Q: What surface of the target does this antibody Fv cover?

A: It covers part of a helix and a long loop on an EthD domain-containing protein from Sphingomonadaceae, where methionines lie among charged side chains. All structures and outcomes here are computed predictions, not measurements.

Q: The target sequence is: MTQGKLVVLTRPVKGREDEFNTWYNDQHLDDVLAIPGFVAAQRFKIKGTAISPNSWDYFAVYEVDHDNPQEVLDDMMSRVGTDRMRMSEAMAEDLYCVLYESITERKVAKTV

The starting Fv, our first template, is: VH: EVTLKESGPALVKPTQTLTLTCTFSGFLLSETVAVYGWIRQPPGKALEWLANILLPVYKTYNPSLKNRLTISKDTSKNQVVLTMTNMDPVDTATYYCARFFNSDKEVWGQGTMVTVSS VL: DIQMTQSPSSLSASVGDRVTITCLASEDIDKDLAWYQQKPGKAPKLLIYAADKLQSGVPSRFSGSGSGTDYTLTISSLQPEDFATYYCQQLYSGAWTFGGGTKVEIK

Folding the sequences together gives this model.
């Protein structure tokens, strides 16, 4: 079993941020989680000043647990634009989508 | 309005490589993730799917033609390109490009006839 | 790869007839199936998506049904403009294969 994270960084189309977030929150997360091998998801919005130029407004992380993570990604890509994973015109095409493999155990702070 | 136009040679000799270009026009839809595909139809015969591209790195090909096909996306030119090697007279067909956004939104080009003969 | 077997390959019918066309998938495609109409010299036109959902602007005489491996397109009362070739297409896999087509001709 390989544990990993699918890191997705996205932008809404200008002027369509509410439509983008409604679609993502109410539909898209569940469509991805319906794929065998995805076990959890959470979305985040950029807060404060970015350290790097050209930062992304939105971040979604998906937890992946599967013997062959590439099969999970191939399954996801086969669903894009079908009725099993309807997309939004409010999501800009310029996006980052990369699977990362865990290389340590999850470390937790000892105090505070 | 989103439109698609196929371009490339109308006549290709056997064994040559065919390169077809699909050019998109439309500001709003060019900003959205979509599946772009190539489909051909020999005269009087059925539609045959050739290849899809979703994002530059995710491509799928018809297994019977896989070794002969390459699909790529050139976002700077707003184009999708299909290359098919070792052309044969049986590859004579109308070649369509298409853009698929969800199962209910699609746009097809008019098609371009490619004849393969000596 | 998913094979689509479409039947019949052709049929003759009169205006007003009920027409039924079938597609069989080689494996369960979970209603990821589209139906197209094509007239000579034209690109295909989408009629039905997700097996049973009518595309905007398509007359209600067209309907789709099915699940698993078996799918059907029905034209409840054939009109003169419906004489064309019809194709199914599976969208379940990344290899979006078409059926062999059904030519609907005037009887």
């Amino acid at each position: 079993m390989t544990q990993g994270k699918l890191v997705v960084l996205t932008r809404p189309v200008k002027g369509r941020e509410d439509e983008f977030n409604t679609w993502y929150n109410d539909q898209h997360l569940d469509d991805v989680l319906a794929i065998p091998g995805f076990v959890a998801a959470q979305r985040f919005k950029i807060k404060g000043t970015a350290i790097s130029p050209n930062s992304w407004d939105y971040f979604a992380v998906y937890e992946v647990d599967h013997d062959n993570p590439q099969e999970v990604l191939d399954d996801m890509m086969s669903r894009v634009g079908t009725d099993r994973m309807r997309m939004s015109e409010a999501m800009a095409e310029d996006l980052y989508c990369v699977l990362y493999e865990s290389i340590t155990e999850r470390k937790v702070a000892k105090t505070v | 309005e989103v439109t698609l136009k196929e371009s490339g040679p109308a006549l290709v000799k056997p064994t040559q490589t065919l390169t077809l270009t699909c050019t998109f026009s439309g500001f709003l839809l060019s900003e959205t993730v979509a599946v772009y595909g190539w489909i051909r139809q020999p005269p009087g015969k059925a539609l045959e799917w050739l290849a899809n591209i979703l994002l530059p790195v995710y491509k799928t090909y018809n297994p019977s033609l896989k070794n002969r096909l390459t699909i790529s996306k050139d976002t700077s030119k707003n184009q999708v390109v299909l290359t098919m090697t070792n052309m044969d007279p049986v590859d004579t067909a109308t070649y369509y490009c298409a853009r698929f956004f969800n199962s209910d939104k699609e746009v097809w080009g008019q098609g371009t006839m490619v004849t393969v003969s000596s | 790869d998913i094979q689509m077997t479409q039947s019949p390959s052709s049929l003759s019918a009169s205006v007003g007839d009920r027409v039924t066309i079938t597609c069989l998938a080689s494996e369960d495609i979970d209603k990821d199936l589209a139906w197209y109409q094509q007239k000579p010299g034209k690109a295909p036109k989408l009629l039905i998506y997700a097996a049973d959902k009518l595309q905007s602007g398509v007359p209600s005489r067209f309907s789709g049904s099915g699940s698993g491996t078996d799918y059907t397109l029905t034209i409840s009362s054939l009109q003169p403009e419906d004489f064309a070739t019809y194709y199914c297409q599976q969208l379940y896999s990344g290899a979006w294969t078409f059926g062999g087509g059904t030519k609907v001709e005037i009887k």

How are residues named?

A: H: and L: mark the heavy and light chains, and target residues have no prefix. Numbering is sequential along each chain. Each candidate is compared with the template, the best design so far.

Q: H:T32 rests on E89, while H:N102 in CDR-H3 contacts R86 and hydrogen-bonds to the G81 and M87 backbones. Should H:T32→N + H:N102→Y go into affinity maturation?

A: No; it seems to undermine predicted binding severely. No reliable pose emerges. Tyrosine may fit poorly against the target backbone, but neither edit is isolated.

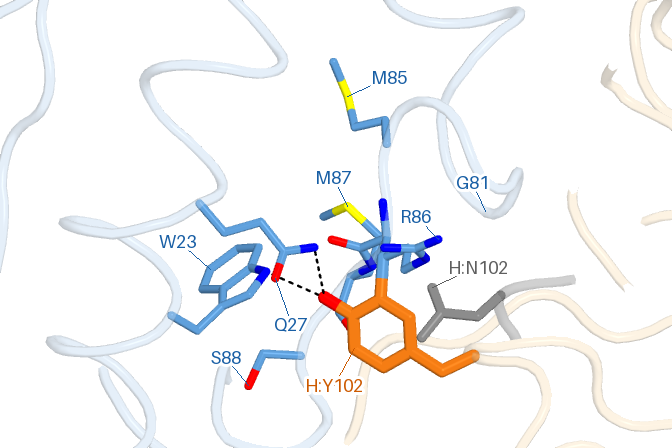
H:N102→Y near G81, R86 and M87, with the old side chain gray, the new one orange and target residues blue. In every panel, a dashed line is a polar contact in that particular model; the text goes by what most predictions agree on, which may be fewer bonds.

Q: H:L29 has no steady contact, and H:F101 lies against M87, S88 and E89. How does affinity respond to H:L29→I + H:F101→D?

A: Predicted affinity falls sharply, and the pose is uncertain. Aspartate probably sacrifices packing while bringing a negative charge near E89.

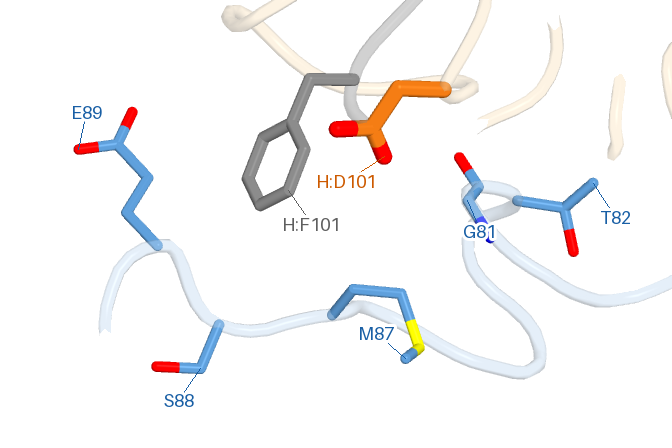
H:F101→D laid onto the template's pose, beside M87, S88 and E89.

Q: Framework residue L:Y49 grazes R86, and L:S93 grazes S78. Does L:Y49→W + L:S93→G make a weaker binder?

A: No, predicted binding is about unchanged. Tryptophan packs against R86, but glycine makes no steady contact and H:N102 loses its G81 bond, perhaps cancelling the gain.

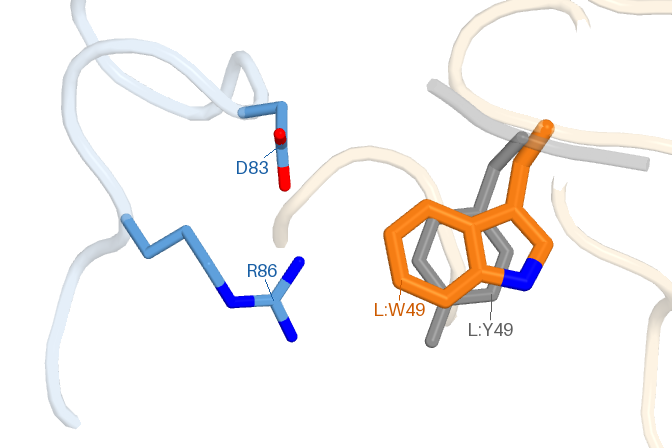
L:Y49→W beside D83 and R86.

Q: In CDR-H1, H:E31 shares a backbone hydrogen bond with E93. How would H:L29→Y + H:E31→Y change the interaction?

A: It likely wouldn't change modelled binding. Both tyrosines merely brush E93, so that bond appears dispensable.

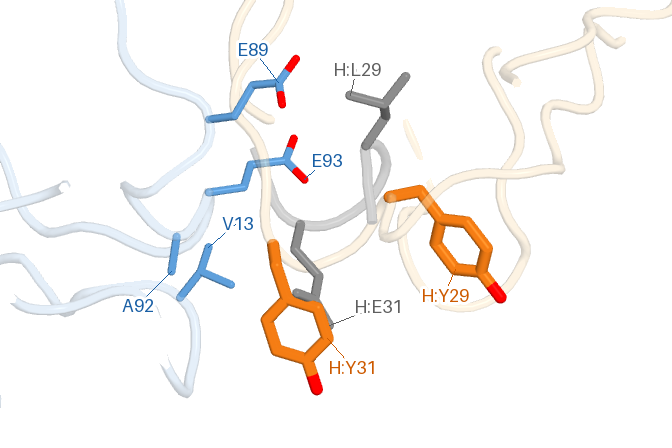
H:L29→Y + H:E31→Y near V13, A92 and E93.

Q: H:T32 meets E89, and L:K53 forms a salt bridge with D83. Should H:T32→Y + L:K53→N go forward?

A: Optional; predicted binding seems unaffected, so the template stays. Tyrosine still meets E89, while asparagine gives up the bridge, suggesting it contributes little.

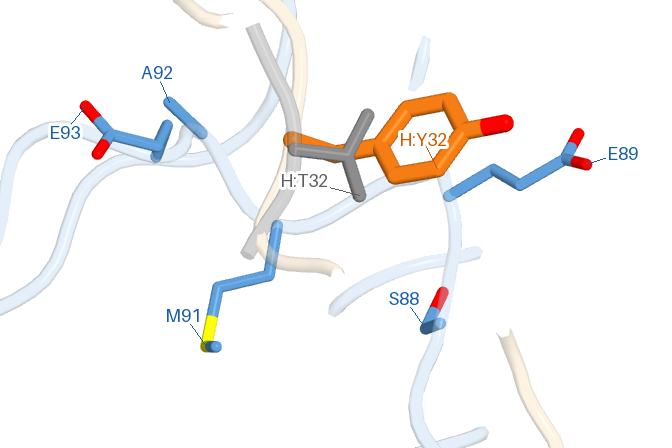
H:T32→Y near E89, M91 and E93.

Q: H:V33 sits against M91 and E93, and H:Y58 in CDR-H2 against M77. What does H:V33→H + H:Y58→M do to affinity?

A: Predicted affinity falls. Methionine keeps the M77 contact, and histidine reaches M87, M91 and L95, while H:T32 leaves E89. A polar ring may suit that hydrophobic patch poorly, though either edit could be responsible.

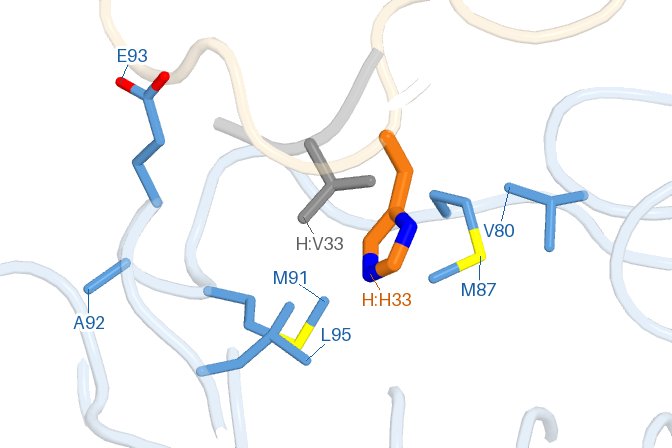
H:V33→H among M87, M91 and L95.

Q: H:F101 spans M87 to E89, and H:S103 bonds backbone to backbone with G81. Does H:F101→V + H:S103→P weaken the binder?

A: No, computed binding stays about level. Proline packs against T82 and D83, but valine reaches only E89, and H:N102 loses its G81 bond and M87 packing. Gains and losses may balance.

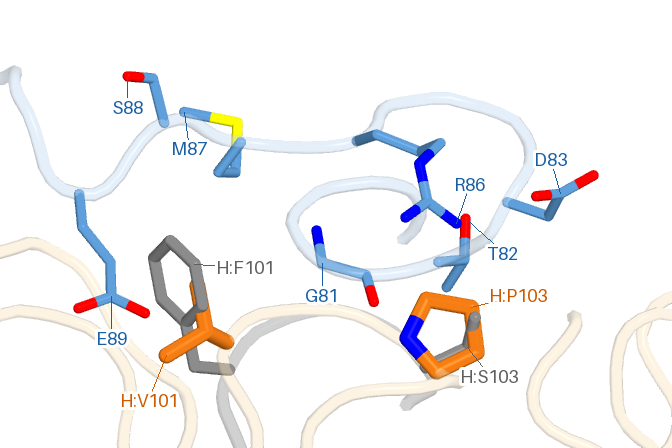
H:F101→V + H:S103→P near T82, D83, M87 and E89.

Q: Starting again from the noncontacting H:L29 and the G81-bonded H:S103, how would H:L29→I + H:S103→P change the interaction?

A: It is predicted to strengthen it, and this candidate becomes the template. Isoleucine skims E93, proline meets T82 and D83, and L:Y49 and L:K53 settle against D83, although L:Y92 loses its R84 hydrogen bond. Proline plausibly stiffens CDR-H3 and adds packing, a benefit that shrinking H:F101 may have masked before.

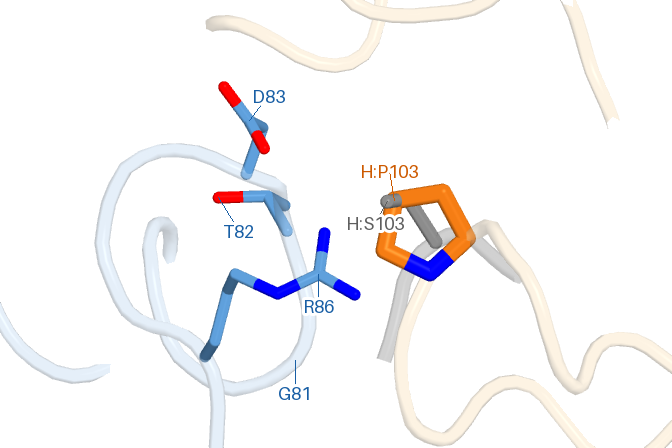
H:S103→P beside G81, T82 and D83.

Q: H:Y36 has no stable contact, while L:D32 in CDR-L1 forms a salt bridge with R84. Is H:Y36→L + L:D32→E worth including?

A: Optional; modelled binding seems unaffected, and neither edit is kept. Glutamate preserves the charge and the bridge. New contacts from H:V35 to V80 and L:L91 to R84 bring no evident gain.

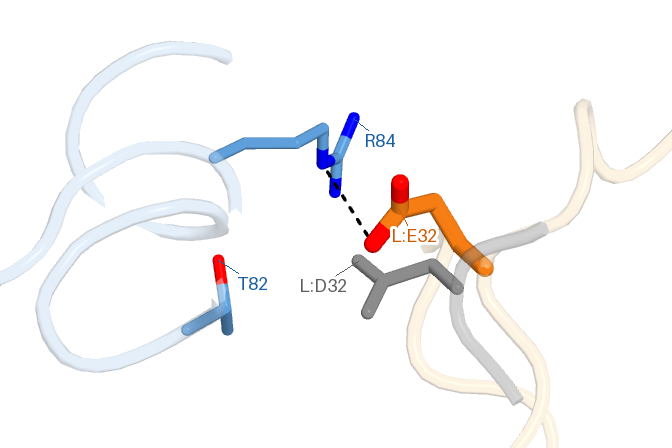
L:D32→E beside T82 and R84.

Q: H:F101 covers M87 to E89, and H:N102 holds R86 and the M87 backbone. Describe the affinity change from H:F101→Y + H:N102→Y.

A: Predicted affinity falls. H:Y101 hydrogen-bonds to the S88 and E89 backbones and H:Y102 to R86, but both lose M87, and the bridge from H:D104 to R86 breaks. Both candidates carrying H:N102→Y fare poorly, which implicates bulk there without proving it.

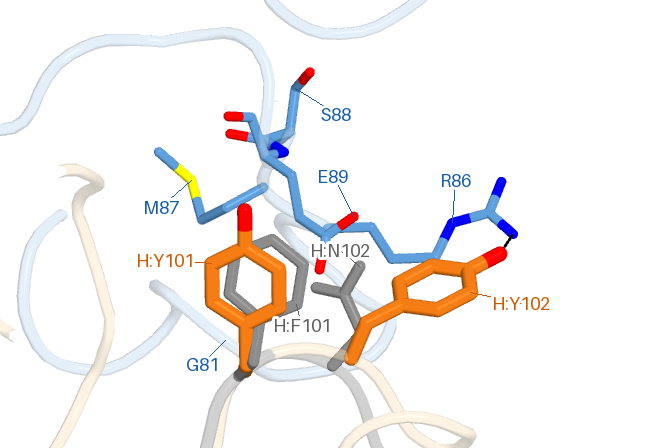
H:F101→Y + H:N102→Y along R86, M87, S88 and E89.

Q: H:P56 just reaches E93, and L:Y49 leans on D83. Does H:P56→T + L:Y49→F give a weaker binder?

A: No, expected binding is much the same. Threonine skims E93 and phenylalanine skims D83 and R86, so the tyrosine hydroxyl seems unimportant.

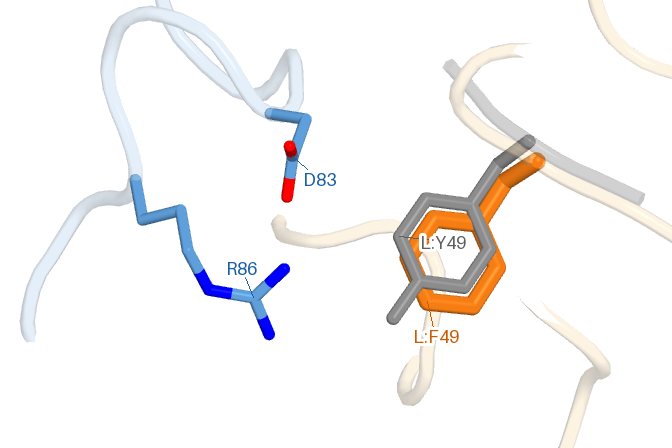
L:Y49→F beside D83 and R86.

Q: H:S30 lightly touches E93, as H:V35 does V80. How would H:S30→G + H:V35→L affect the interaction?

A: It likely wouldn't alter its predicted strength. Both contacts remain marginal, and a new backbone bond between H:V33 and M91 makes no apparent difference.

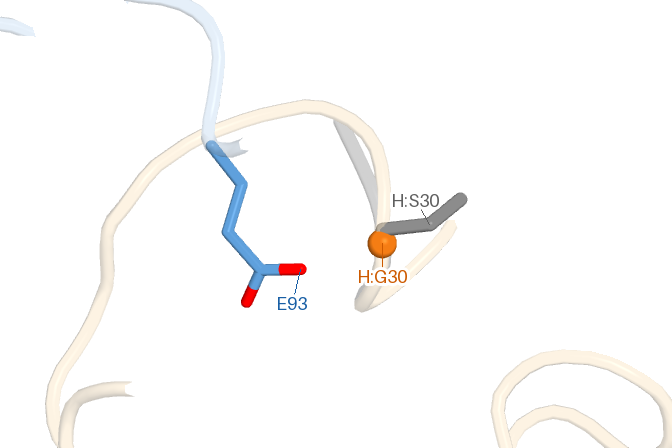
H:S30→G beside E93.

Q: H:D104 pairs with R86, and L:D32 with R84. Should H:D104→Q + L:D32→T advance?

A: No; it seems to undermine predicted binding. Glutamine loses steady contact, and threonine touches R84 without a salt bridge. Leaving both arginines without these acidic partners is the likely cost, though each edit's share is unknown.

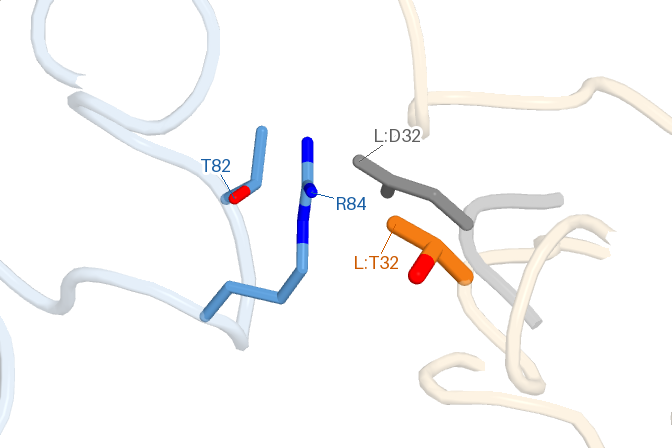
L:D32→T beside T82 and R84.

Q: H:I29 brushes E93, and L:A50 in CDR-L2 sits against D83. What happens to affinity with H:I29→N + L:A50→K?

A: Predicted affinity drops. Asparagine grazes V13. Lysine contacts D83 without forming a bridge, while L:Y49 and L:K53 lose their packing there. Crowding is plausible, but the heavy-chain edit may also matter.

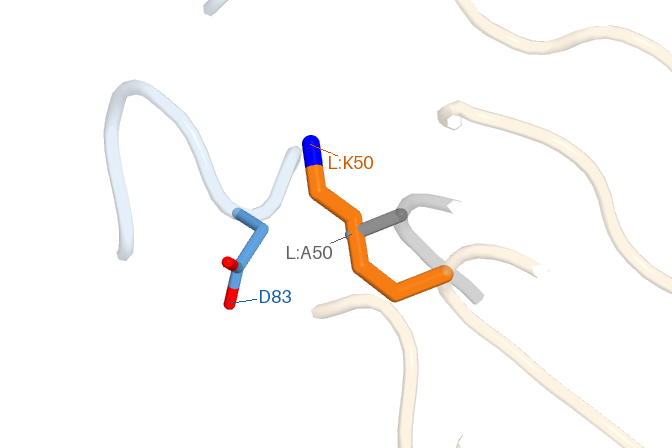
L:A50→K beside D83.

Q: H:P56 grazes E93, and L:L91 in CDR-L3 grazes S78 and R84. Does H:P56→A + L:L91→I make a weaker binder?

A: No, a stronger one by prediction, and it becomes the template. Alanine stays marginal, while isoleucine packs against T82, though L:Y49 and L:K53 stop packing against D83. Isoleucine's branching may fit better, but the edits are not separated.

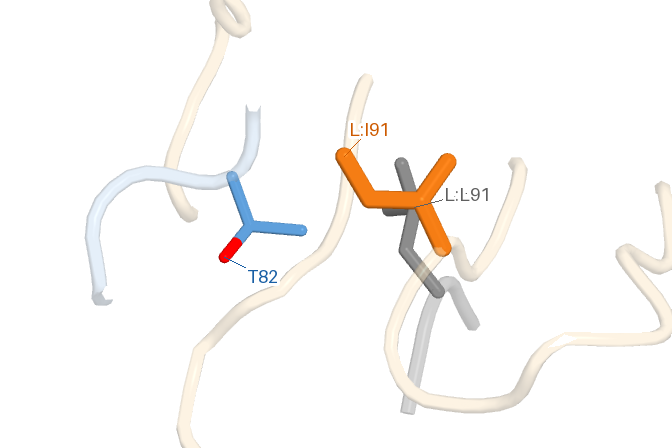
L:L91→I beside T82.

Q: H:V35 skims V80, and L:D32 now touches T82 as well as bridging to R84. How would H:V35→I + L:D32→E change the interaction?

A: It is predicted to strengthen it, and both edits are kept. Isoleucine still only skims V80. Glutamate retains the bridge, packs along T82 to R84, and hydrogen-bonds to T82 and the D83 and R84 backbones. Its reach probably helps, but it gave no gain alongside H:Y36→L, so context seems to matter.

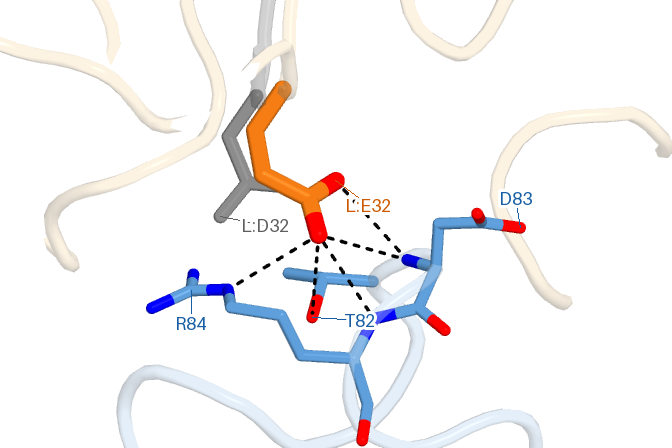
L:D32→E beside T82, D83 and R84.

Q: Which design is best overall?

A: This last template, predicted to bind far better than the start. It carries H:L29→I + H:V35→I + H:P56→A + H:S103→P + L:D32→E + L:L91→I.

Its sequence is: VH: EVTLKESGPALVKPTQTLTLTCTFSGFLISETVAIYGWIRQPPGKALEWLANILLAVYKTYNPSLKNRLTISKDTSKNQVVLTMTNMDPVDTATYYCARFFNPDKEVWGQGTMVTVSS VL: DIQMTQSPSSLSASVGDRVTITCLASEDIDKELAWYQQKPGKAPKLLIYAADKLQSGVPSRFSGSGSGTDYTLTISSLQPEDFATYYCQQIYSGAWTFGGGTKVEIK

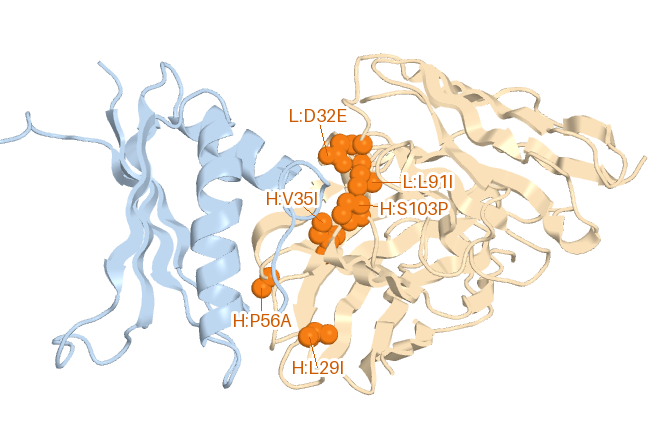
The whole final complex, with the target pale blue, the binder pale orange and side chains that differ from the start as orange spheres.

Q: What does this target want from a binder?

A: The predictions favor a close fit along T82 to E89: an aromatic H:F101, a compact, polar H:N102 that bonds to the M87 backbone, and nonpolar H:P103 and L:I91 against T82. They favor acids facing the arginines, with L:E32 at R84 and H:D104 at R86.

Around this core, H:V33, H:L54, H:L55 and H:Y58 cover the hydrophobic M77, V80, M91 and L95. L:Y92 rests on R84, while H:K73 and H:K105 pair with E93 and E89. H:S30, H:E31 and L:Y49 appear tolerant of change.

Judging from paired edits, the predictions argue against an acid at H:101, bulk at H:102 or L:50, a polar ring at H:33, and neutralizing both acids that meet the arginines.